Target sequence, a DUF5655 domain-containing protein from Eubacteriales (possibly a single domain of it): MDETQTLALLAFFDGRPEEAALARALLGGILLALPETQVQVQKTQITLKHRHVFAALSLPRRSRDRKDHKLTLTLGLAHRLDSPRVDIATEPYPGRWTHHLLVSTPEDLDGQLLAWLQEAYAFAQSKR

Starting binder sequence, a nanobody (VHH) of 112 residues: EVQLVESGGGLVQAGGSLRLSCVASGITVSTSGLAWYRQPPGNERDWVATIQDSFINYADSVKGRFTVSRDNAKNTLYLQMNSLEPEDTATYYCWDYRNEIWGQGTLVTVSS

Computed backbone of the complex, before any changes:
């Protein structure tokens, strides 16, 4: 990430240093694994793009998860994941599944999560 | 104190094979996010491969020719390079993402 993106990330998490540190660690690991990823800091989420958005980081919806300094990782696939790690799964369009996962530590970015992110990355590239 | 030491570079004929080693201290290779990079003479450092936990990814230019592996007992990361081409000539570095530490590099020269 360049300095402008880093400053935007810190501003996104103003007053939330634990969440900022976690987001920086997760984005660093994702960019290491998937170096062509484009990061964009928006008002309510940080998007990860490969031609199209394949994942995003945001603050969790539930108060308990925010108090625990968790983040929501959202990823899009052509199929539903069957895993207890998935907090919420929705199908906003036929054949396009949105998954929300809660992440608490940099170590949550493990081989399984990276494999799902790689699949989402490839799915996004294949979209029109 | 984190240290990464690359070795195994040398001169090899096109079509040949070479295995690079990255011996780590101060981190555990099996649980670390590690990468191989290379810097061709007079050029920028290019990403080659990443390994983290069970996840492995390769640059398109090396897919099918290069393989990353680990020996946990020796705390060592390997890069097996097959079907080498002159374009693979570079100094090869291992990199630890968490500590942002590079090794010293090992030079690979592929002659035609």
């Amino acid at each position: 990430m360049d300095e402008t993106q880093t400053l935007a990330l810190l501003a996104f998490f103003d007053g939330r240093p634990e969440e900022a540190a976690l987001a920086r660690a997760l984005l660093g690991g994702i960019l290491l694994a998937l170096p062509e990823t484009q990061v964009q800091v928006q008002k309510t989420q940080i998007t990860l793009k490969h031609r199209h958005v394949f994942a995003a980081l945001s603050l969790p919806r539930r108060s308990r998860d925010r108090k625990d300094h968790k983040l929501t990782l959202t990823l899009g696939l052509a199929h539903r994941l069957d895993s207890p790690r998935v907090d919420i799964a929705t199908e906003p369009y036929p054949g396009r599944w949105t998954h929300h996962l809660l992440v608490s530590t940099p170590e949550d970015l493990d081989g399984q999560l990276l494999a799902w992110l790689q699949e989402a990355y490839a799915f996004a590239q294949s979209k029109r | 104190e984190v240290q990464l030491v690359e070795s195994g570079g040398g001169l090899v004929q096109a079509g040949g094979s070479l295995r690079l080693s990255c011996v780590a201290s101060g981190i555990t290779v099996s649980t670390s996010g590690l990468a191989w990079y290379r810097q061709p003479p007079g050029n920028e450092r290019d990403w080659v491969a990443t390994i983290q936990d069970s996840f492995i990814n390769y640059a398109d230019s090396v897919k099918g020719r290069f393989t990353v592996s680990r020996d946990n007992a020796k705390n060592t990361l390997y890069l097996q390079m097959n079907s080498l081409e002159p374009e693979d000539t570079a100094t090869y570095y291992c990199w630890d993402y968490r500590n942002e530490i590079w090794g010293q590099g090992t030079l690979v020269t592929v002659s035609s």

Residues were numbered sequentially along each chain, without an antibody numbering scheme. The target site comprised two segments. One held helical Ala25, Gly28, Gly29, Leu32 and Ala33, followed by loop residues Leu34 and Pro35. The other held helical Pro106, Glu107, Gly111, Leu114, Ala115 and Gln118, with Leu109 and Asp110 in a loop.

The starting nanobody engaged this site through CDR2, CDR3 and framework Trp47, which lay against target Pro35. Substitutions were made in the binder, and each step was compared with the baseline, the best design up to that point. Every structure and binding outcome described here was computed rather than measured.

## Step 1: Asp53Gly

Asp53Gly in CDR2 was expected to reduce affinity. Asp53 had rested against target Gly111 and hydrogen-bonded to its backbone, whereas the variant could not be placed confidently on the target. Removing the side chain may have cost this anchor and loosened the loop.

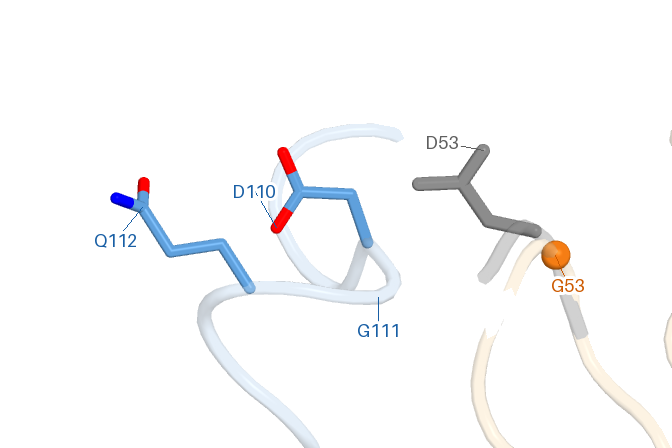
Asp53Gly near target Asp110, Gly111 and Gln112, with the old side chain in gray, the new in orange and target residues in blue. Here and below, any dashes link polar atoms that lie close in one sampled model; the description keeps to bonds found in a majority of the models.

## Step 2: Ser54Asn

Ser54Asn ranked worse. Ser54, in CDR2, had only grazed target Gly111 and Gln112, and with asparagine no reliable binding mode emerged. Such marginal contacts did not explain the loss.

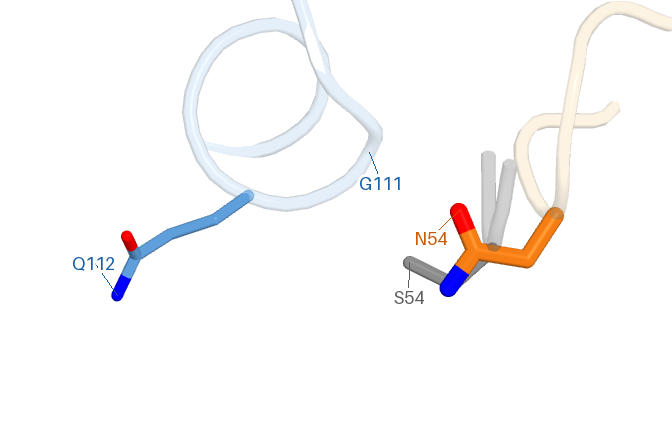
Ser54Asn beside target Gly111 and Gln112.

## Step 3: Ala35Gln + Asn57Gly + Arg98His

Ala35Gln + Asn57Gly + Arg98His underperformed in silico, and its placement was uncertain. In the baseline, CDR1 Ala35 brushed target Leu32, CDR2 Asn57 hydrogen-bonded to Gln118 and the Ala33 backbone, and CDR3 Arg98 formed a salt bridge with Glu107. Glycine lacks the amide for such bonds, and histidine is shorter than arginine and mostly uncharged, but the individual effects could not be separated.

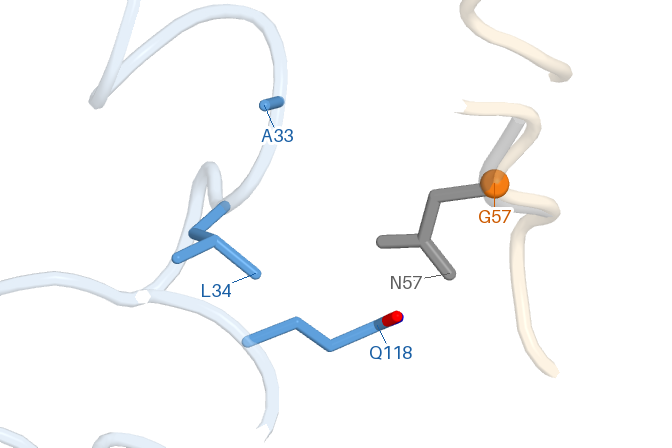
Asn57Gly, overlaid on the baseline pose, with target Ala33, Leu34 and Gln118.

## Step 4: Asp53His + Asn57Met + Tyr97Thr

Predicted affinity fell with Asp53His + Asn57Met + Tyr97Thr. CDR3 Tyr97 had covered target Gly28, Gly29 and Leu32 while hydrogen-bonding to the backbone of Ala25 and Gly29. The variant replaced it along with the polar anchors at binder positions 53 and 57, and yielded no dependable complex. Any of these changes could have been responsible.

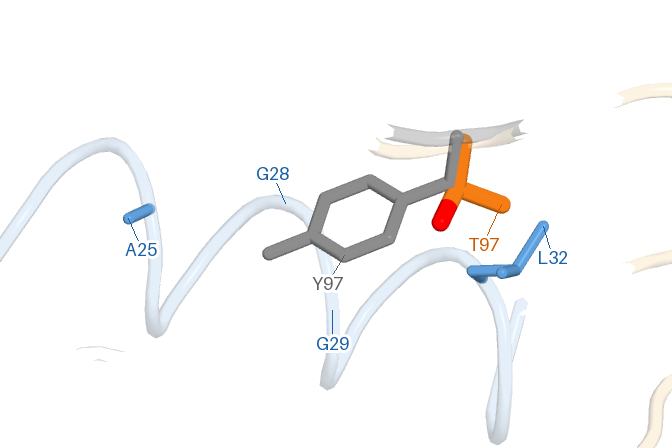
Tyr97Thr, superimposed on the baseline pose, with target Ala25, Gly28, Gly29 and Leu32.

## Step 5: Thr50His + Asp53Ile + Phe55Met

Thr50His + Asp53Ile + Phe55Met, all in CDR2, ranked worse. Thr50 had fitted against target Leu32 and Ala33 with a hydrogen bond to the Leu32 backbone, and Phe55 had lain across Ala33, Leu114 and Gln118. The variant's binding mode was unresolved. Added bulk at position 50, lost polarity at 53 or the missing ring at 55 might each have contributed.

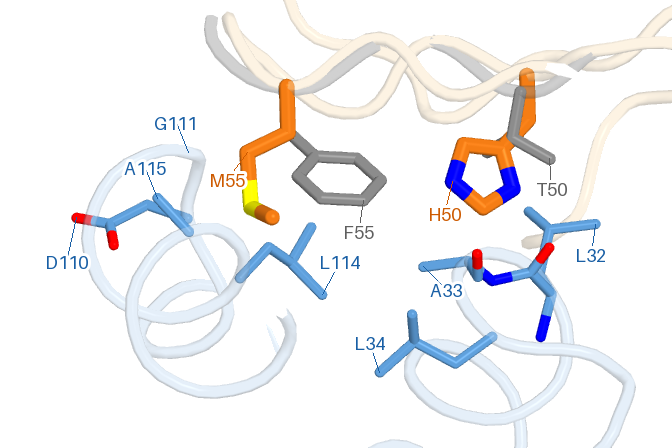
Phe55Met and Thr50His, overlaid on the baseline pose, with target residues including Leu32, Ala33 and Leu114.

## Step 6: Tyr97Asn

Tyr97Asn was expected to enhance affinity greatly and became the baseline. Asparagine kept the packing against target Leu32 but gave up the tyrosine's contacts with Ala25, Gly28 and Gly29, including the backbone hydrogen bonds. Those bonds were apparently dispensable, although the contacts left the gain itself unexplained.

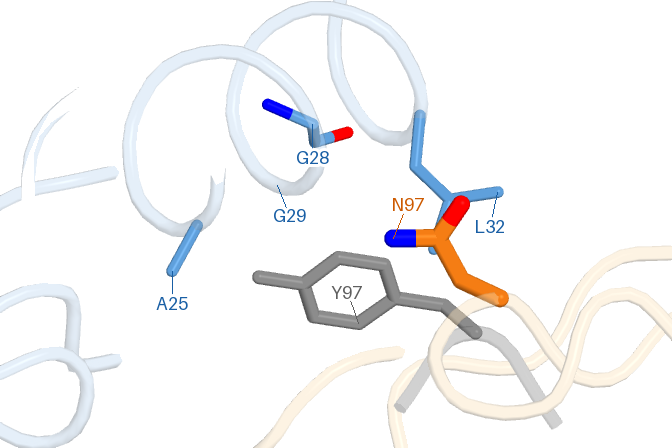
Tyr97Asn facing target Ala25, Gly28, Gly29 and Leu32.

## Step 7: Phe55Leu

Phe55Leu underperformed in silico by a wide margin. The phenyl ring had spanned both target segments, touching Ala33, Leu114 and Gln118, and the leucine variant could not be positioned with confidence. Hydrophobicity alone seemed insufficient, perhaps because this surface required the ring's size and flat shape.

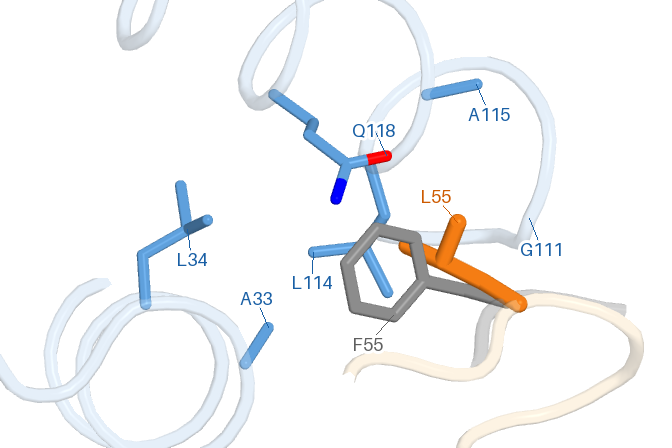
Phe55Leu, laid onto the baseline pose, with target residues including Ala33, Leu114 and Gln118.

## Step 8: Leu34Glu + Thr50Asp + Asn97Tyr

Leu34Glu + Thr50Asp + Asn97Tyr ranked far worse and gave no reliable complex. Binder Leu34, in CDR1, had lightly touched target Leu32, against which Thr50 and Asn97 also packed. Carboxylates are costly to bury beside a nonpolar residue, which offered a plausible explanation, but the share of each substitution was unknown.

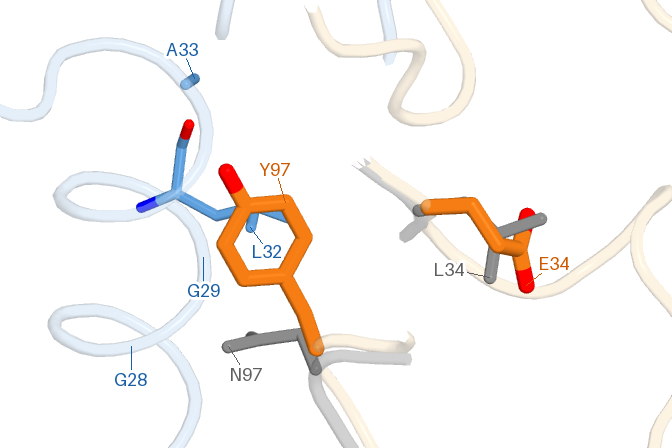
Asn97Tyr and Leu34Glu, overlaid on the baseline pose, with target Gly28, Gly29, Leu32 and Ala33.

## Step 9: Ser54Asp

Ser54Asp was expected to reduce affinity. Aspartate skimmed target Gly111 and Gln112 just as serine had, so the contacts offered no explanation. Since the similarly shaped, neutral asparagine had also fared worse, charge was unlikely to be the whole cause.

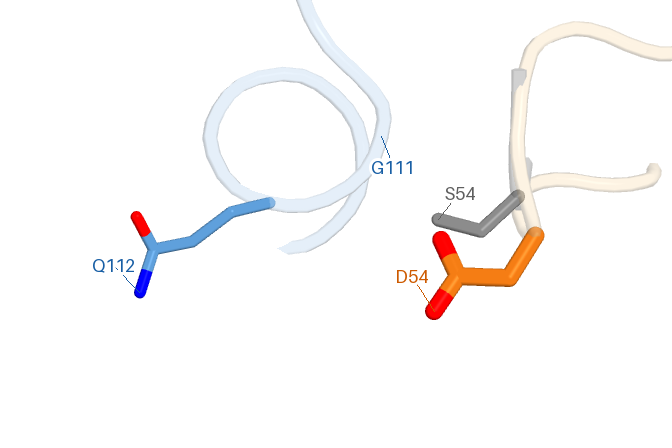
Ser54Asp next to target Gly111 and Gln112.

## Step 10: Gln52Leu

Gln52Leu in CDR2 outperformed the baseline in silico and was carried forward alongside Asn97. Glutamine had packed against target Leu114 and hydrogen-bonded to the Leu109 backbone, and leucine retained only the packing. A nonpolar side chain probably suited this leucine-lined surface well enough to outweigh the lost bond.

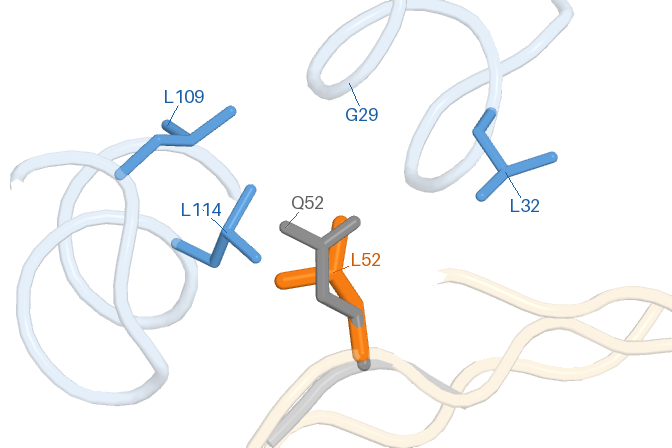
Gln52Leu among target Gly29, Leu32, Leu109 and Leu114.

## Step 11: Phe55Trp

With Phe55Trp, a large drop in affinity was predicted. The fit of Phe55 against target Ala33, Leu114 and Gln118 gave way to an uncertain binding mode. As both the smaller leucine and the larger tryptophan had fared poorly, the position appeared to select for a close match in shape.

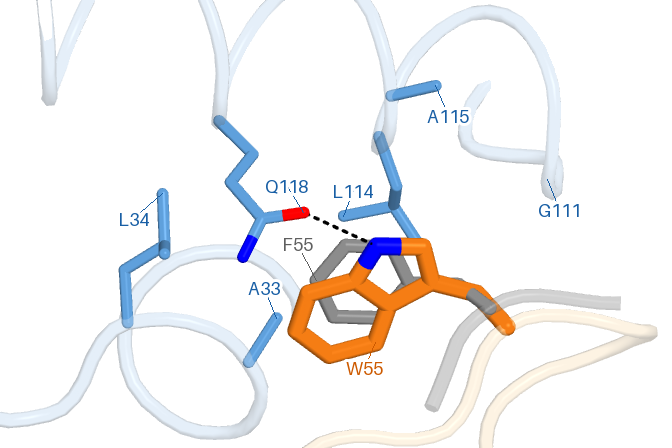
Phe55Trp with target residues including Ala33, Leu114 and Gln118.

## Step 12: Ser54Thr + Ile56Thr + Asn97Tyr

Ser54Thr + Ile56Thr + Asn97Tyr ranked better and became the baseline, retaining Leu52. Thr54 grazed target Gly111 as serine had, and neither residue at CDR2 position 56 made a consistent target contact. The restored Tyr97 extended packing from Leu32 to Gly28 and Gly29, without its original hydrogen bonds. Glycines leave a helix surface open for a flat ring, but no single substitution could be credited. Given step 6, the value of tyrosine here may have depended on the rest of the binder.

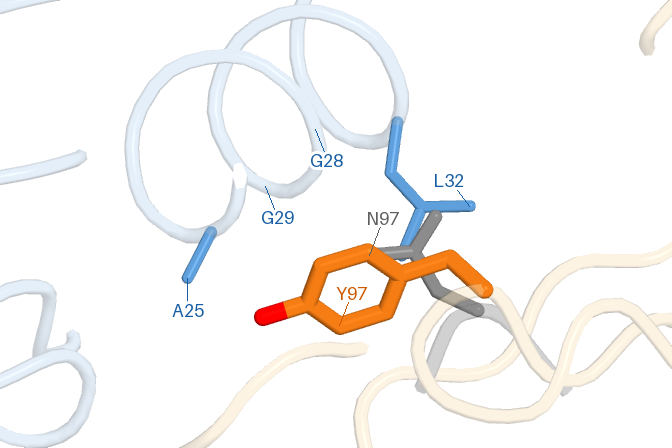
Asn97Tyr against target Ala25, Gly28, Gly29 and Leu32.

## Step 13: Leu52Ile

Leu52Ile left predicted affinity about unchanged and was not adopted. Both isomers packed against target Gly29 and Leu114, suggesting that nonpolar bulk mattered more than branching. The salt bridge between binder Arg98 and target Glu107, absent from this baseline, reappeared without evident net benefit.

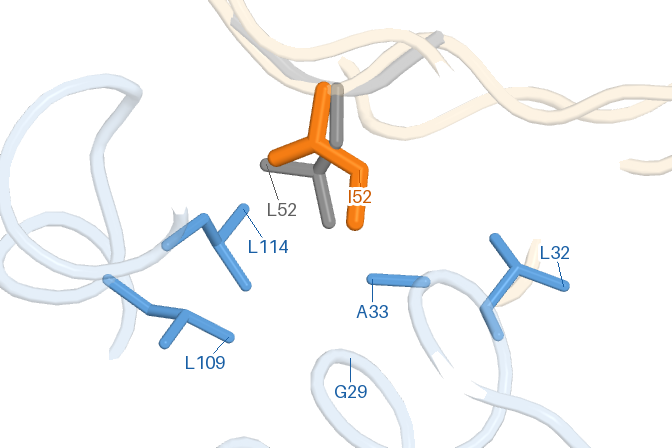
Leu52Ile with target Gly29, Leu32, Ala33, Leu109 and Leu114.

## Step 14: Leu34Glu + Asp53Ile + Tyr97Phe

Leu34Glu + Asp53Ile + Tyr97Phe underperformed markedly in silico, with no trustworthy placement. Asp53 had contacted target Asp110 and Gly111, bonding to the latter's backbone in a way an isoleucine side chain cannot. The variant also put a charge near target Leu32 and removed the hydroxyl from the ring covering Gly28 and Gly29. The causes remained entangled, though every replacement of Asp53 had accompanied a loss.

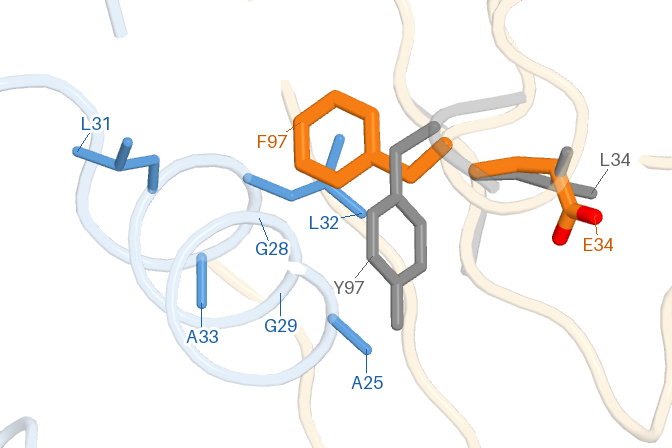
Tyr97Phe and Leu34Glu, superimposed on the baseline pose, with target residues including Gly28, Gly29 and Leu32.

## Step 15: Arg98Tyr

Arg98Tyr was expected to reduce affinity sharply. Arg98 had leaned on target Pro106, whereas tyrosine found no lasting contact. The long, flexible arginine may have reached this edge more easily, and its charge may have complemented nearby Glu107 even without a salt bridge.

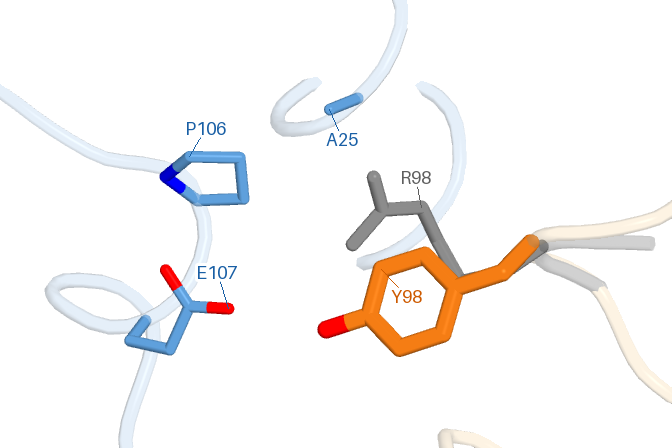
Arg98Tyr near target Ala25, Pro106 and Glu107.

## Step 16: Thr50Phe

Thr50Phe ranked far worse. Phenylalanine still touched target Leu32 and Ala33 but lost the hydrogen bond to the Leu32 backbone. Elsewhere, binder Ala35 lost contact with Leu32, Leu52 exchanged Gly29 for Asp110, and Asp53 separated from Asp110. Binder Asp60 also came close to the like-charged target Glu36. Together these changes suggested that the bulky ring had shifted the binder on its site.

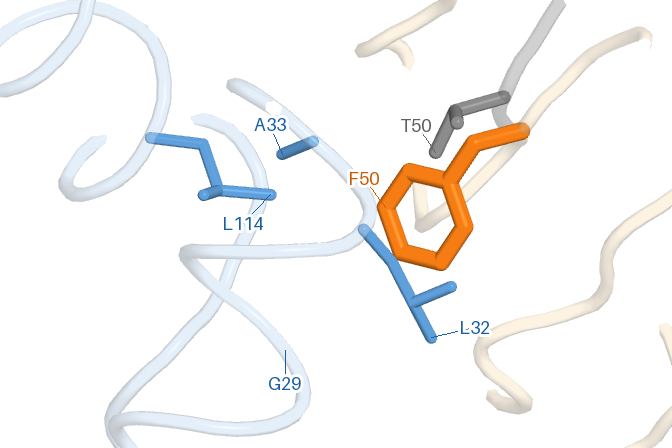
Thr50Phe with target Gly29, Leu32, Ala33 and Leu114.

## Final design and target preferences

The best design came from step 12. It differed from the start by Gln52Leu + Ser54Thr + Ile56Thr, ranked far better than the start, and had a confidently predicted interface.

Final binder sequence: EVQLVESGGGLVQAGGSLRLSCVASGITVSTSGLAWYRQPPGNERDWVATILDTFTNYADSVKGRFTVSRDNAKNTLYLQMNSLEPEDTATYYCWDYRNEIWGQGTLVTVSS

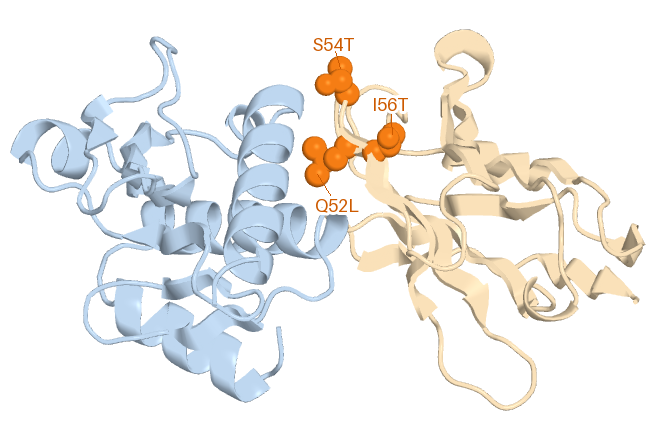
The final complex, with the target in pale blue, the binder in pale orange and side chains that differ from the start as orange spheres.

The predictions favored close nonpolar packing around target Leu32, Ala33 and Leu114, supported by hydrogen bonds to exposed backbone. Binder CDR2 carried most of the interface. It was best served by a small, hydrogen-bonding threonine at 50, leucine or isoleucine at 52, aspartate at 53 to engage target Gly111, and phenylalanine at 55. Asn57, replaced only in combinations, supplied an amide for target Ala33 and Gln118, while binder Ala35 and Trp47 covered target Leu32 and Pro35, respectively. In CDR3, arginine was preferred at 98, and either asparagine or tyrosine could serve at 97, depending on context.

The predictions disfavored a bulky ring at binder position 50, glycine at 53, asparagine or aspartate at 54, leucine or tryptophan at 55, and tyrosine at 98. Acidic side chains facing target Leu32 also appeared best avoided, although that evidence came only from combined substitutions.